A leucine on a helix near the amino terminus of the target, formate dehydrogenase from Methylobacterium, stood out in the binding site, with the first two CDR loops of a nanobody gathered around it. Acidic residues flanked it, and a proline and more hydrophobic side chains lay nearby. All structures and effects described here were computed, not measured, with each outcome resting on how a predicted interface was rated.

Target sequence: MSEPPADAETFLAATDTIAALRSDLSPLEAGLLAGLSLKLAADTRSFARVFALEHALVLRALEILVDLGLLATTARNARTQRCHYEATEEGQMLLRALRSEAAREHSRNS

Starting nanobody: QVQLVESGGGLVRTGGSLRLSCAASGSTSSIFSTKWYRQAPGLQREWIATIYFSGLTKYASSVEGRFTGSRENEETVYLYLNNLEPEDTAVYYCEVQTFAGPKSYWGQGTQVTVSS

Residues were numbered sequentially along each chain, without an antibody numbering scheme. The central leucine was the target's Leu12, and the binder met it with Phe32 of CDR1 and with Tyr52 and Leu56 of CDR2. CDR3 ran along the target's Ser26, Pro27 and Leu28. Each mutant was compared with the reference, the best design up to that point.

## Mutant 1: position 99

Changing phenylalanine 99 to tryptophan, in CDR3, was predicted to strengthen binding greatly. The phenylalanine had rested on the target's Leu53, while its backbone hydrogen-bonded to Ser26 and to the main chain of Leu28. Tryptophan kept all of this and also packed against Phe11, Pro27, Leu28 and Phe51. The larger indole apparently filled a hydrophobic pocket that the phenyl ring had left partly empty. This mutant became the reference.

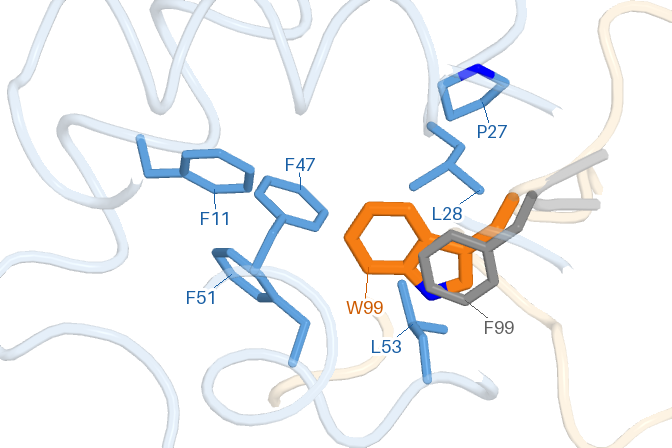
Phenylalanine 99 to tryptophan beside the target's Phe11, Pro27, Leu28, Phe51 and Leu53, with the old side chain gray, the new one orange and target residues blue. Here and below, any dashes link polar atoms that lie close in one sampled model; the text goes by what most predictions agree on, which may be fewer bonds.

## Mutant 2: positions 56 and 98

Leucine 56 to tryptophan, combined with threonine 98 to valine, ranked lower than the reference. In CDR2, Trp56 kept the leucine's packing on the target's Glu9 and Leu12 and added a hydrogen bond to Glu9. Position 98 in CDR3 only grazed Pro27 either way. Elsewhere, the binder's Phe53 lost the target's Phe51, and its Gln97 lost Pro27, which may have outweighed the new bond.

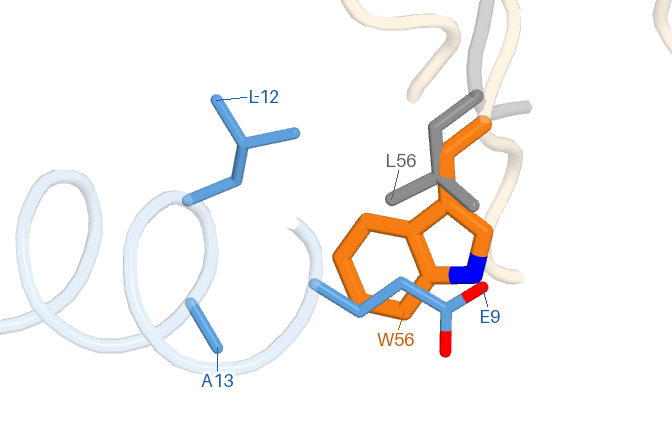
Leucine 56 to tryptophan, with the target's Glu9, Leu12 and Ala13.

## Mutant 3: position 32

With phenylalanine 32 changed to methionine, the design scored far below the reference. The CDR1 ring had lain against the target's Leu12, Thr15 and Pro27, whereas the mutant could not be placed reliably on the target. A flexible chain was probably a poor substitute for a flat ring spanning separate parts of the site.

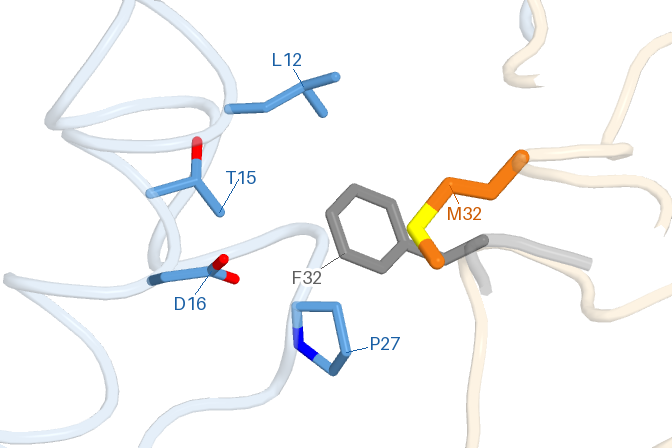
Phenylalanine 32 to methionine, with the target's Leu12, Thr15, Asp16 and Pro27.

## Mutant 4: position 100

Alanine 100 to proline was predicted to weaken binding severely. The alanine had only brushed the target's Ser26 and Leu57, yet with proline no dependable binding geometry emerged. Proline restricts the backbone and lacks an amide hydrogen, so it may have distorted CDR3 right beside the hydrogen-bonded main chain of Trp99.

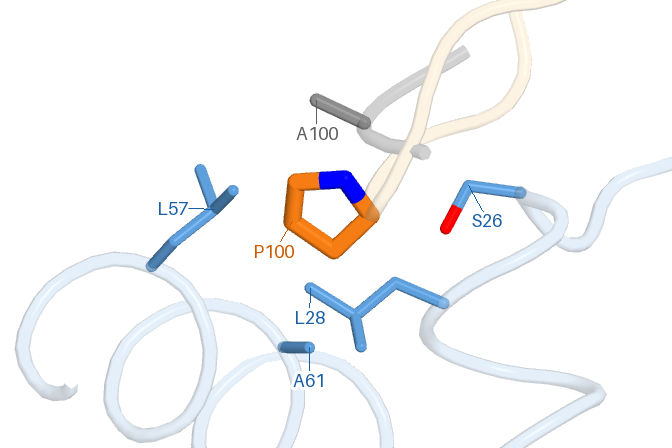
Alanine 100 to proline, with the mutant laid onto the earlier pose near the target's Ser26, Leu28, Leu57 and Ala61.

## Mutant 5: positions 32 and 98

Phenylalanine 32 to tyrosine and threonine 98 to phenylalanine together ranked higher. Tyr32 preserved the ring's packing on the target's Leu12, Thr15 and Pro27 and gained a hydrogen bond to Asp16, a carboxylate being a natural partner for a phenolic hydroxyl. Phe98, like the threonine, hardly met Pro27. The new bond was the likelier source of the gain, although the mutations were not tested separately. Both were carried forward.

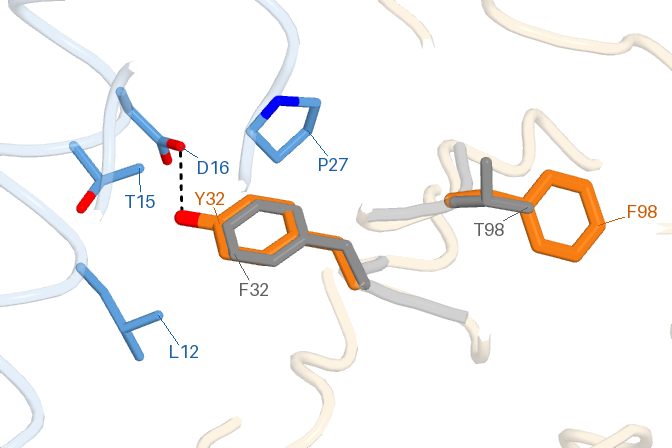
Phenylalanine 32 to tyrosine and threonine 98 to phenylalanine, with the target's Leu12, Thr15, Asp16 and Pro27.

## Mutant 6: position 52

The mutation of tyrosine 52 to leucine scored below the reference. The tyrosine had packed on the target's Leu12 and Asp16 and hydrogen-bonded to the latter, while leucine retained only Leu12. A new contact between the binder's Phe53 and the target's Phe11 did not compensate. This position seemed to need a polar tip as well as a hydrophobic body.

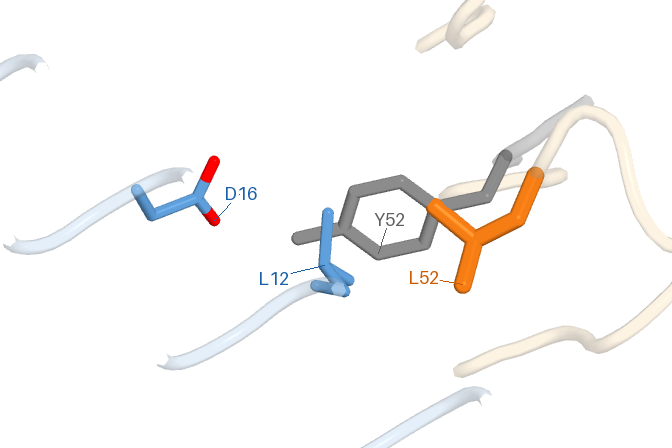
Tyrosine 52 to leucine, with the target's Leu12 and Asp16.

## Mutant 7: positions 53 and 99

Weaker binding was predicted when phenylalanine 53 to tyrosine was paired with tryptophan 99 to phenylalanine. In CDR2, Phe53 had packed on the target's Leu12 and Phe51, but tyrosine made only glancing contact. Phe99 kept the backbone hydrogen bonds and the packing on Leu28 and Leu53 while giving up Phe11, Pro27 and Phe51. The binder's Pro102 also left Ser26. Given the first mutant, losing the indole could have accounted for the decline, so the tyrosine's share remained uncertain.

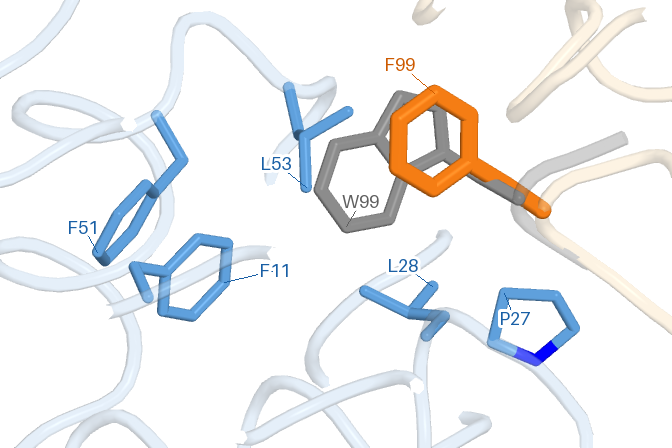
Tryptophan 99 to phenylalanine, with the target's Phe11, Pro27, Leu28, Phe51 and Leu53.

## Mutant 8: positions 54, 56 and 101

A mutant carrying serine 54 to threonine, leucine 56 to isoleucine and glycine 101 to serine scored above the reference and replaced it. Ile56 held on to the target's Glu9 and Leu12 and extended its packing to Pro4 and Ala8. Before and after, position 54 in CDR2 merely skimmed Leu12, as position 101 in CDR3 did Ser26 and Pro27. Isoleucine made the most visible difference, but this comparison could not assign the credit.

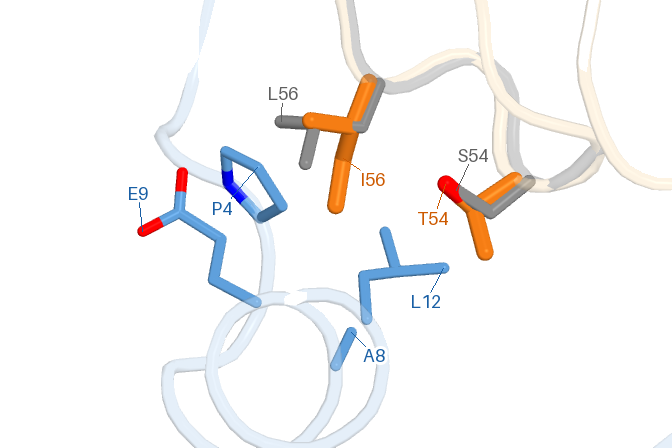
Leucine 56 to isoleucine and serine 54 to threonine, with the target's Pro4, Ala8, Glu9 and Leu12.

## Mutant 9: position 56

Returning isoleucine 56 to leucine left the ranking essentially unchanged. Contact with the target's Pro4 and Ala8 disappeared, while that with Glu9 and Leu12 remained. The isoleucine's wider reach thus seemed to matter little, and the preceding gain probably came from Thr54, Ser101 or both, in a way their contacts did not explain. The reference kept Ile56.

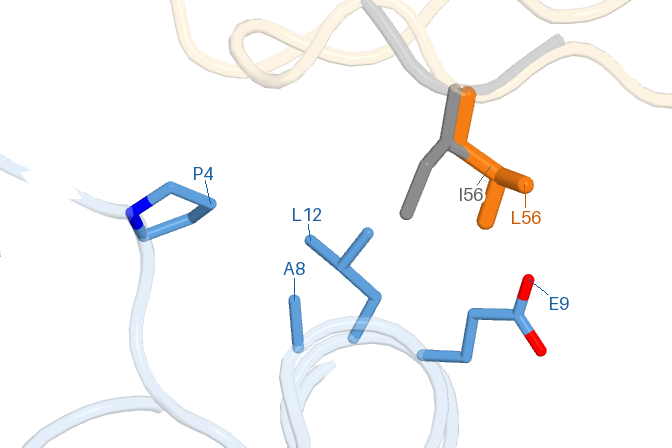
Isoleucine 56 to leucine, with the target's Pro4, Ala8, Glu9 and Leu12.

## Mutant 10: positions 32 and 99

Tyrosine 32 to phenylalanine, together with tryptophan 99 to phenylalanine, ranked lower. Phe32 packed as the tyrosine had but could not hydrogen-bond to the target's Asp16, and Phe99 again fell short of Phe11, Pro27 and Phe51. The binder's Pro102 picked up Asp24 without restoring the ranking. With both features removed at once, the worth of the hydroxyl stayed unresolved.

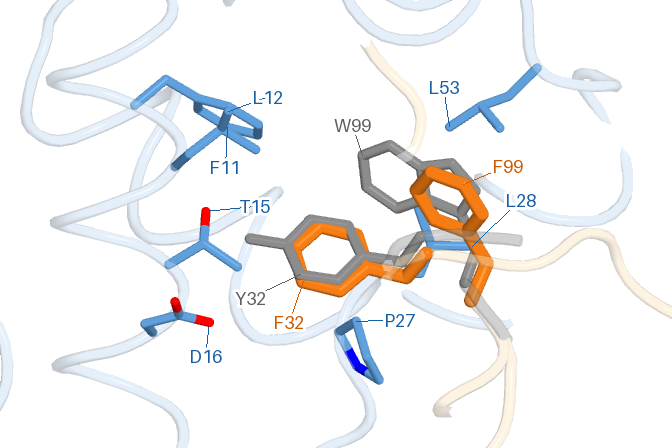
Tryptophan 99 to phenylalanine and tyrosine 32 to phenylalanine, with the target's Phe11, Leu12, Thr15, Asp16, Pro27, Leu28 and Leu53.

## Mutant 11: positions 56 and 100

Isoleucine 56 to threonine and alanine 100 to proline brought a large predicted loss of binding strength. The nanobody shifted on the target, and Thr56 found no lasting contact in place of the isoleucine's packing. Pro100 settled against the target's Leu28, but the backbone hydrogen bond from Trp99 to Ser26 was gone. Proline had already been damaging alone, so the threonine could not be judged.

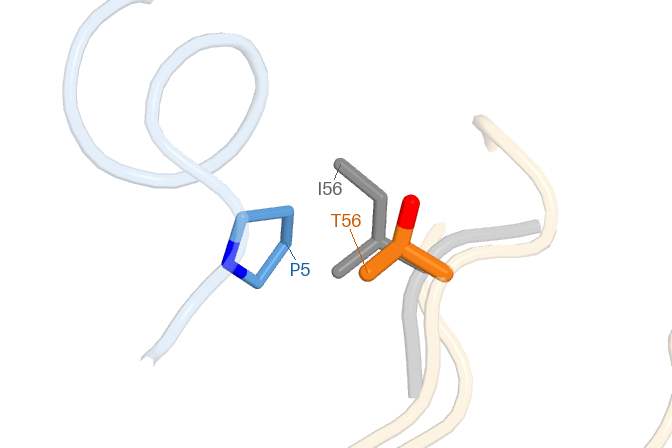
Isoleucine 56 to threonine near the target's Pro5, with the old binder laid onto the new pose.

## Mutant 12: positions 52, 53 and 98

The combination of tyrosine 52 to threonine, phenylalanine 53 to leucine and phenylalanine 98 to leucine ranked far lower. Thr52 lost the target's Asp16 and scarcely reached Leu12. Leu53 of the binder made no consistent contact where the ring had packed on Leu12 and Phe51, and position 98 stayed marginal. Shrinking neighboring aromatics plausibly removed much of the grip of CDR2.

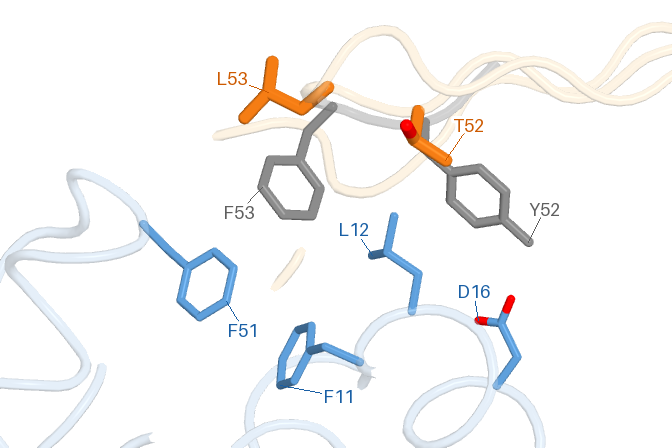
Phenylalanine 53 to leucine and tyrosine 52 to threonine, with the target's Phe11, Leu12, Asp16 and Phe51.

## Mutant 13: position 99

Tryptophan 99 to tyrosine was predicted to weaken binding. Much like phenylalanine, tyrosine kept the backbone hydrogen bonds and packed on the target's Leu28 and Leu53, but missed Phe11, Pro27 and Phe51. The binder's Phe53 also lost Phe51, while its Pro102 gained Asp24. The pocket appeared to reward the breadth of the indole, which a hydroxyl could not supply.

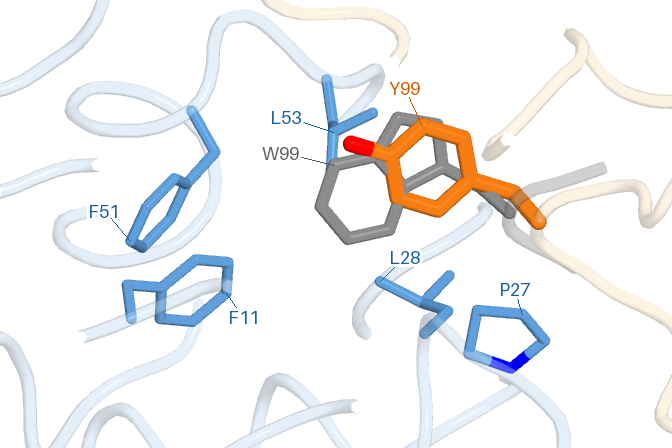
Tryptophan 99 to tyrosine, with the target's Phe11, Pro27, Leu28, Phe51 and Leu53.

## Mutant 14: positions 98 and 102

After phenylalanine 98 to tryptophan and proline 102 to tyrosine, the design scored about level with the reference, which was retained. Trp98 still only grazed the target's Pro27. In CDR3, Pro102 had packed on Ser26, and tyrosine added packing on Leu25 and Glu29 and a hydrogen bond to Glu29. However, Trp99 lost its backbone bond to Ser26, so gains at the rim may have been offset nearer the center.

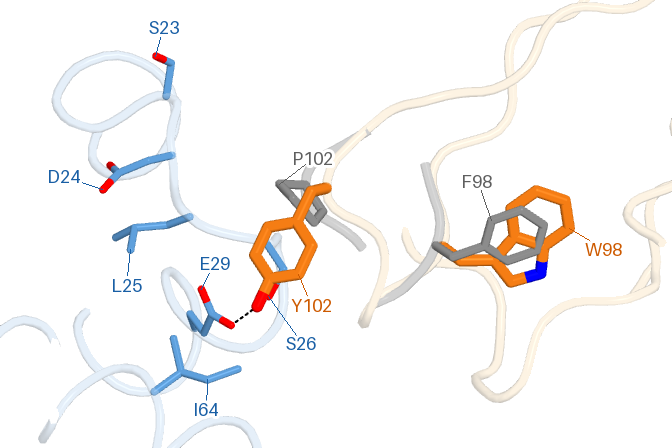
Proline 102 to tyrosine and phenylalanine 98 to tryptophan, with the target's Asp24, Leu25, Ser26 and Glu29.

## Mutant 15: positions 32, 98 and 101

Tyrosine 32 to leucine, phenylalanine 98 to leucine and serine 101 to arginine together scored far below the reference. Leu32 kept the target's Pro27 but lost Leu12, Thr15 and the bond to Asp16, while Leu98 and Arg101 were peripheral. CDR2 loosened too: Tyr52 stopped packing on Asp16, and Phe53 and Ile56 on Leu12. Taken with the methionine result, this suggested that a ring at position 32 helped seat the adjacent loop, although the other mutations may have contributed.

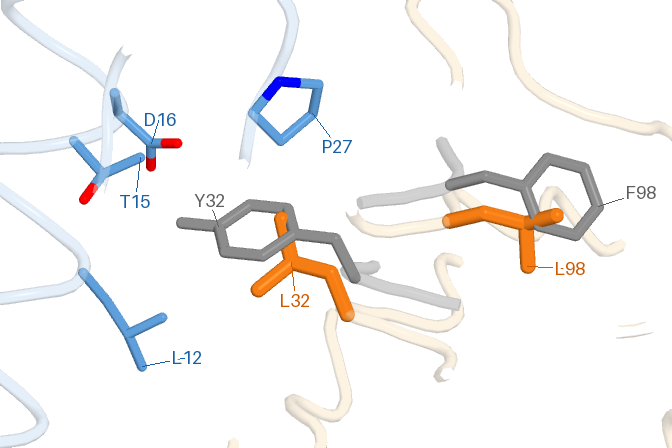
Tyrosine 32 to leucine and phenylalanine 98 to leucine, with the target's Leu12, Thr15, Asp16 and Pro27.

## Mutant 16: positions 52, 54 and 98

A lower ranking followed tyrosine 52 to histidine, threonine 54 to arginine and phenylalanine 98 to leucine. His52 still packed on the target's Leu12 and hydrogen-bonded to Asp16, but no longer packed against the aspartate. Arg54 traded a faint touch on Leu12 for a hydrogen bond to the backbone of Val50, and Leu98 remained at the margin. The smaller ring at position 52 may have fitted less well, but no single cause was isolated.

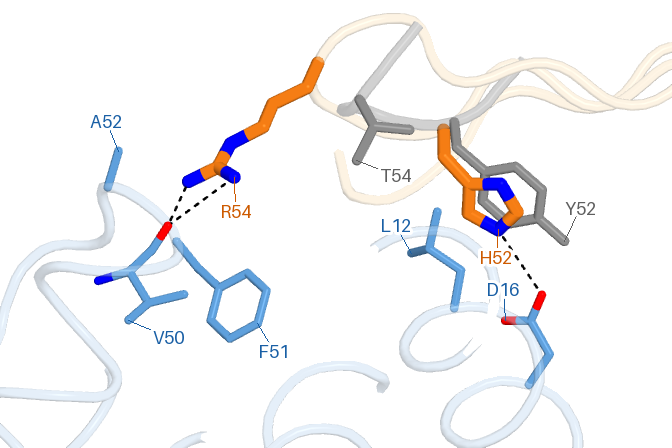
Tyrosine 52 to histidine and threonine 54 to arginine, with the target's Leu12, Asp16, Val50 and Phe51.

## What the site favored

Mutant 8 was the best design overall. It ranked far higher than the starting nanobody and had a confidently predicted interface, with Tyr32, Thr54, Ile56, Phe98, Trp99 and Ser101 as its new residues.

Final nanobody: QVQLVESGGGLVRTGGSLRLSCAASGSTSSIYSTKWYRQAPGLQREWIATIYFTGITKYASSVEGRFTGSRENEETVYLYLNNLEPEDTAVYYCEVQFWASPKSYWGQGTQVTVSS

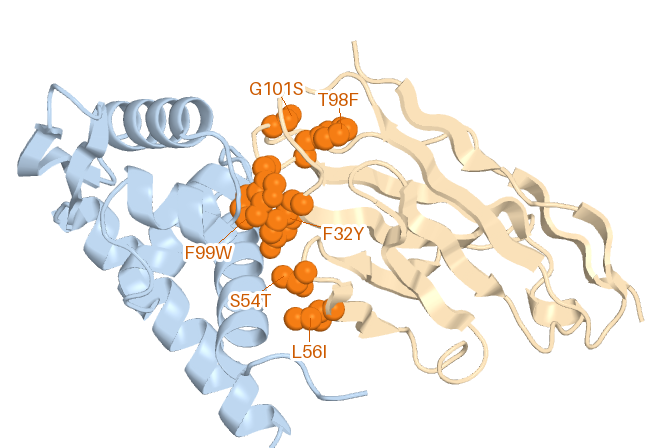
The final complex, with the target pale blue, the binder pale orange and side chains that differ from the start as orange spheres.

The predictions most clearly favored tryptophan at binder position 99, filling the pocket formed by the target's Phe11, Pro27, Leu28, Phe51 and Leu53, with its backbone bonded to Ser26 and Leu28. Around the target's Leu12 they favored aromatic rings: tyrosines at 32 and 52, both bonding to Asp16, and, less certainly, phenylalanine at 53 against Phe51. Isoleucine and leucine served about equally at 56. The binder's Gln97 and Pro102 completed the interface at Pro27 and Ser26, while Thr54 and Ser101 seemed useful as a pair despite making little contact.

The predictions argued against proline at 100, smaller rings at 99 and nonaromatic side chains at 32 or 52. They also gave no reward to mutants that gained a hydrogen bond at the rim while giving up contacts in the core.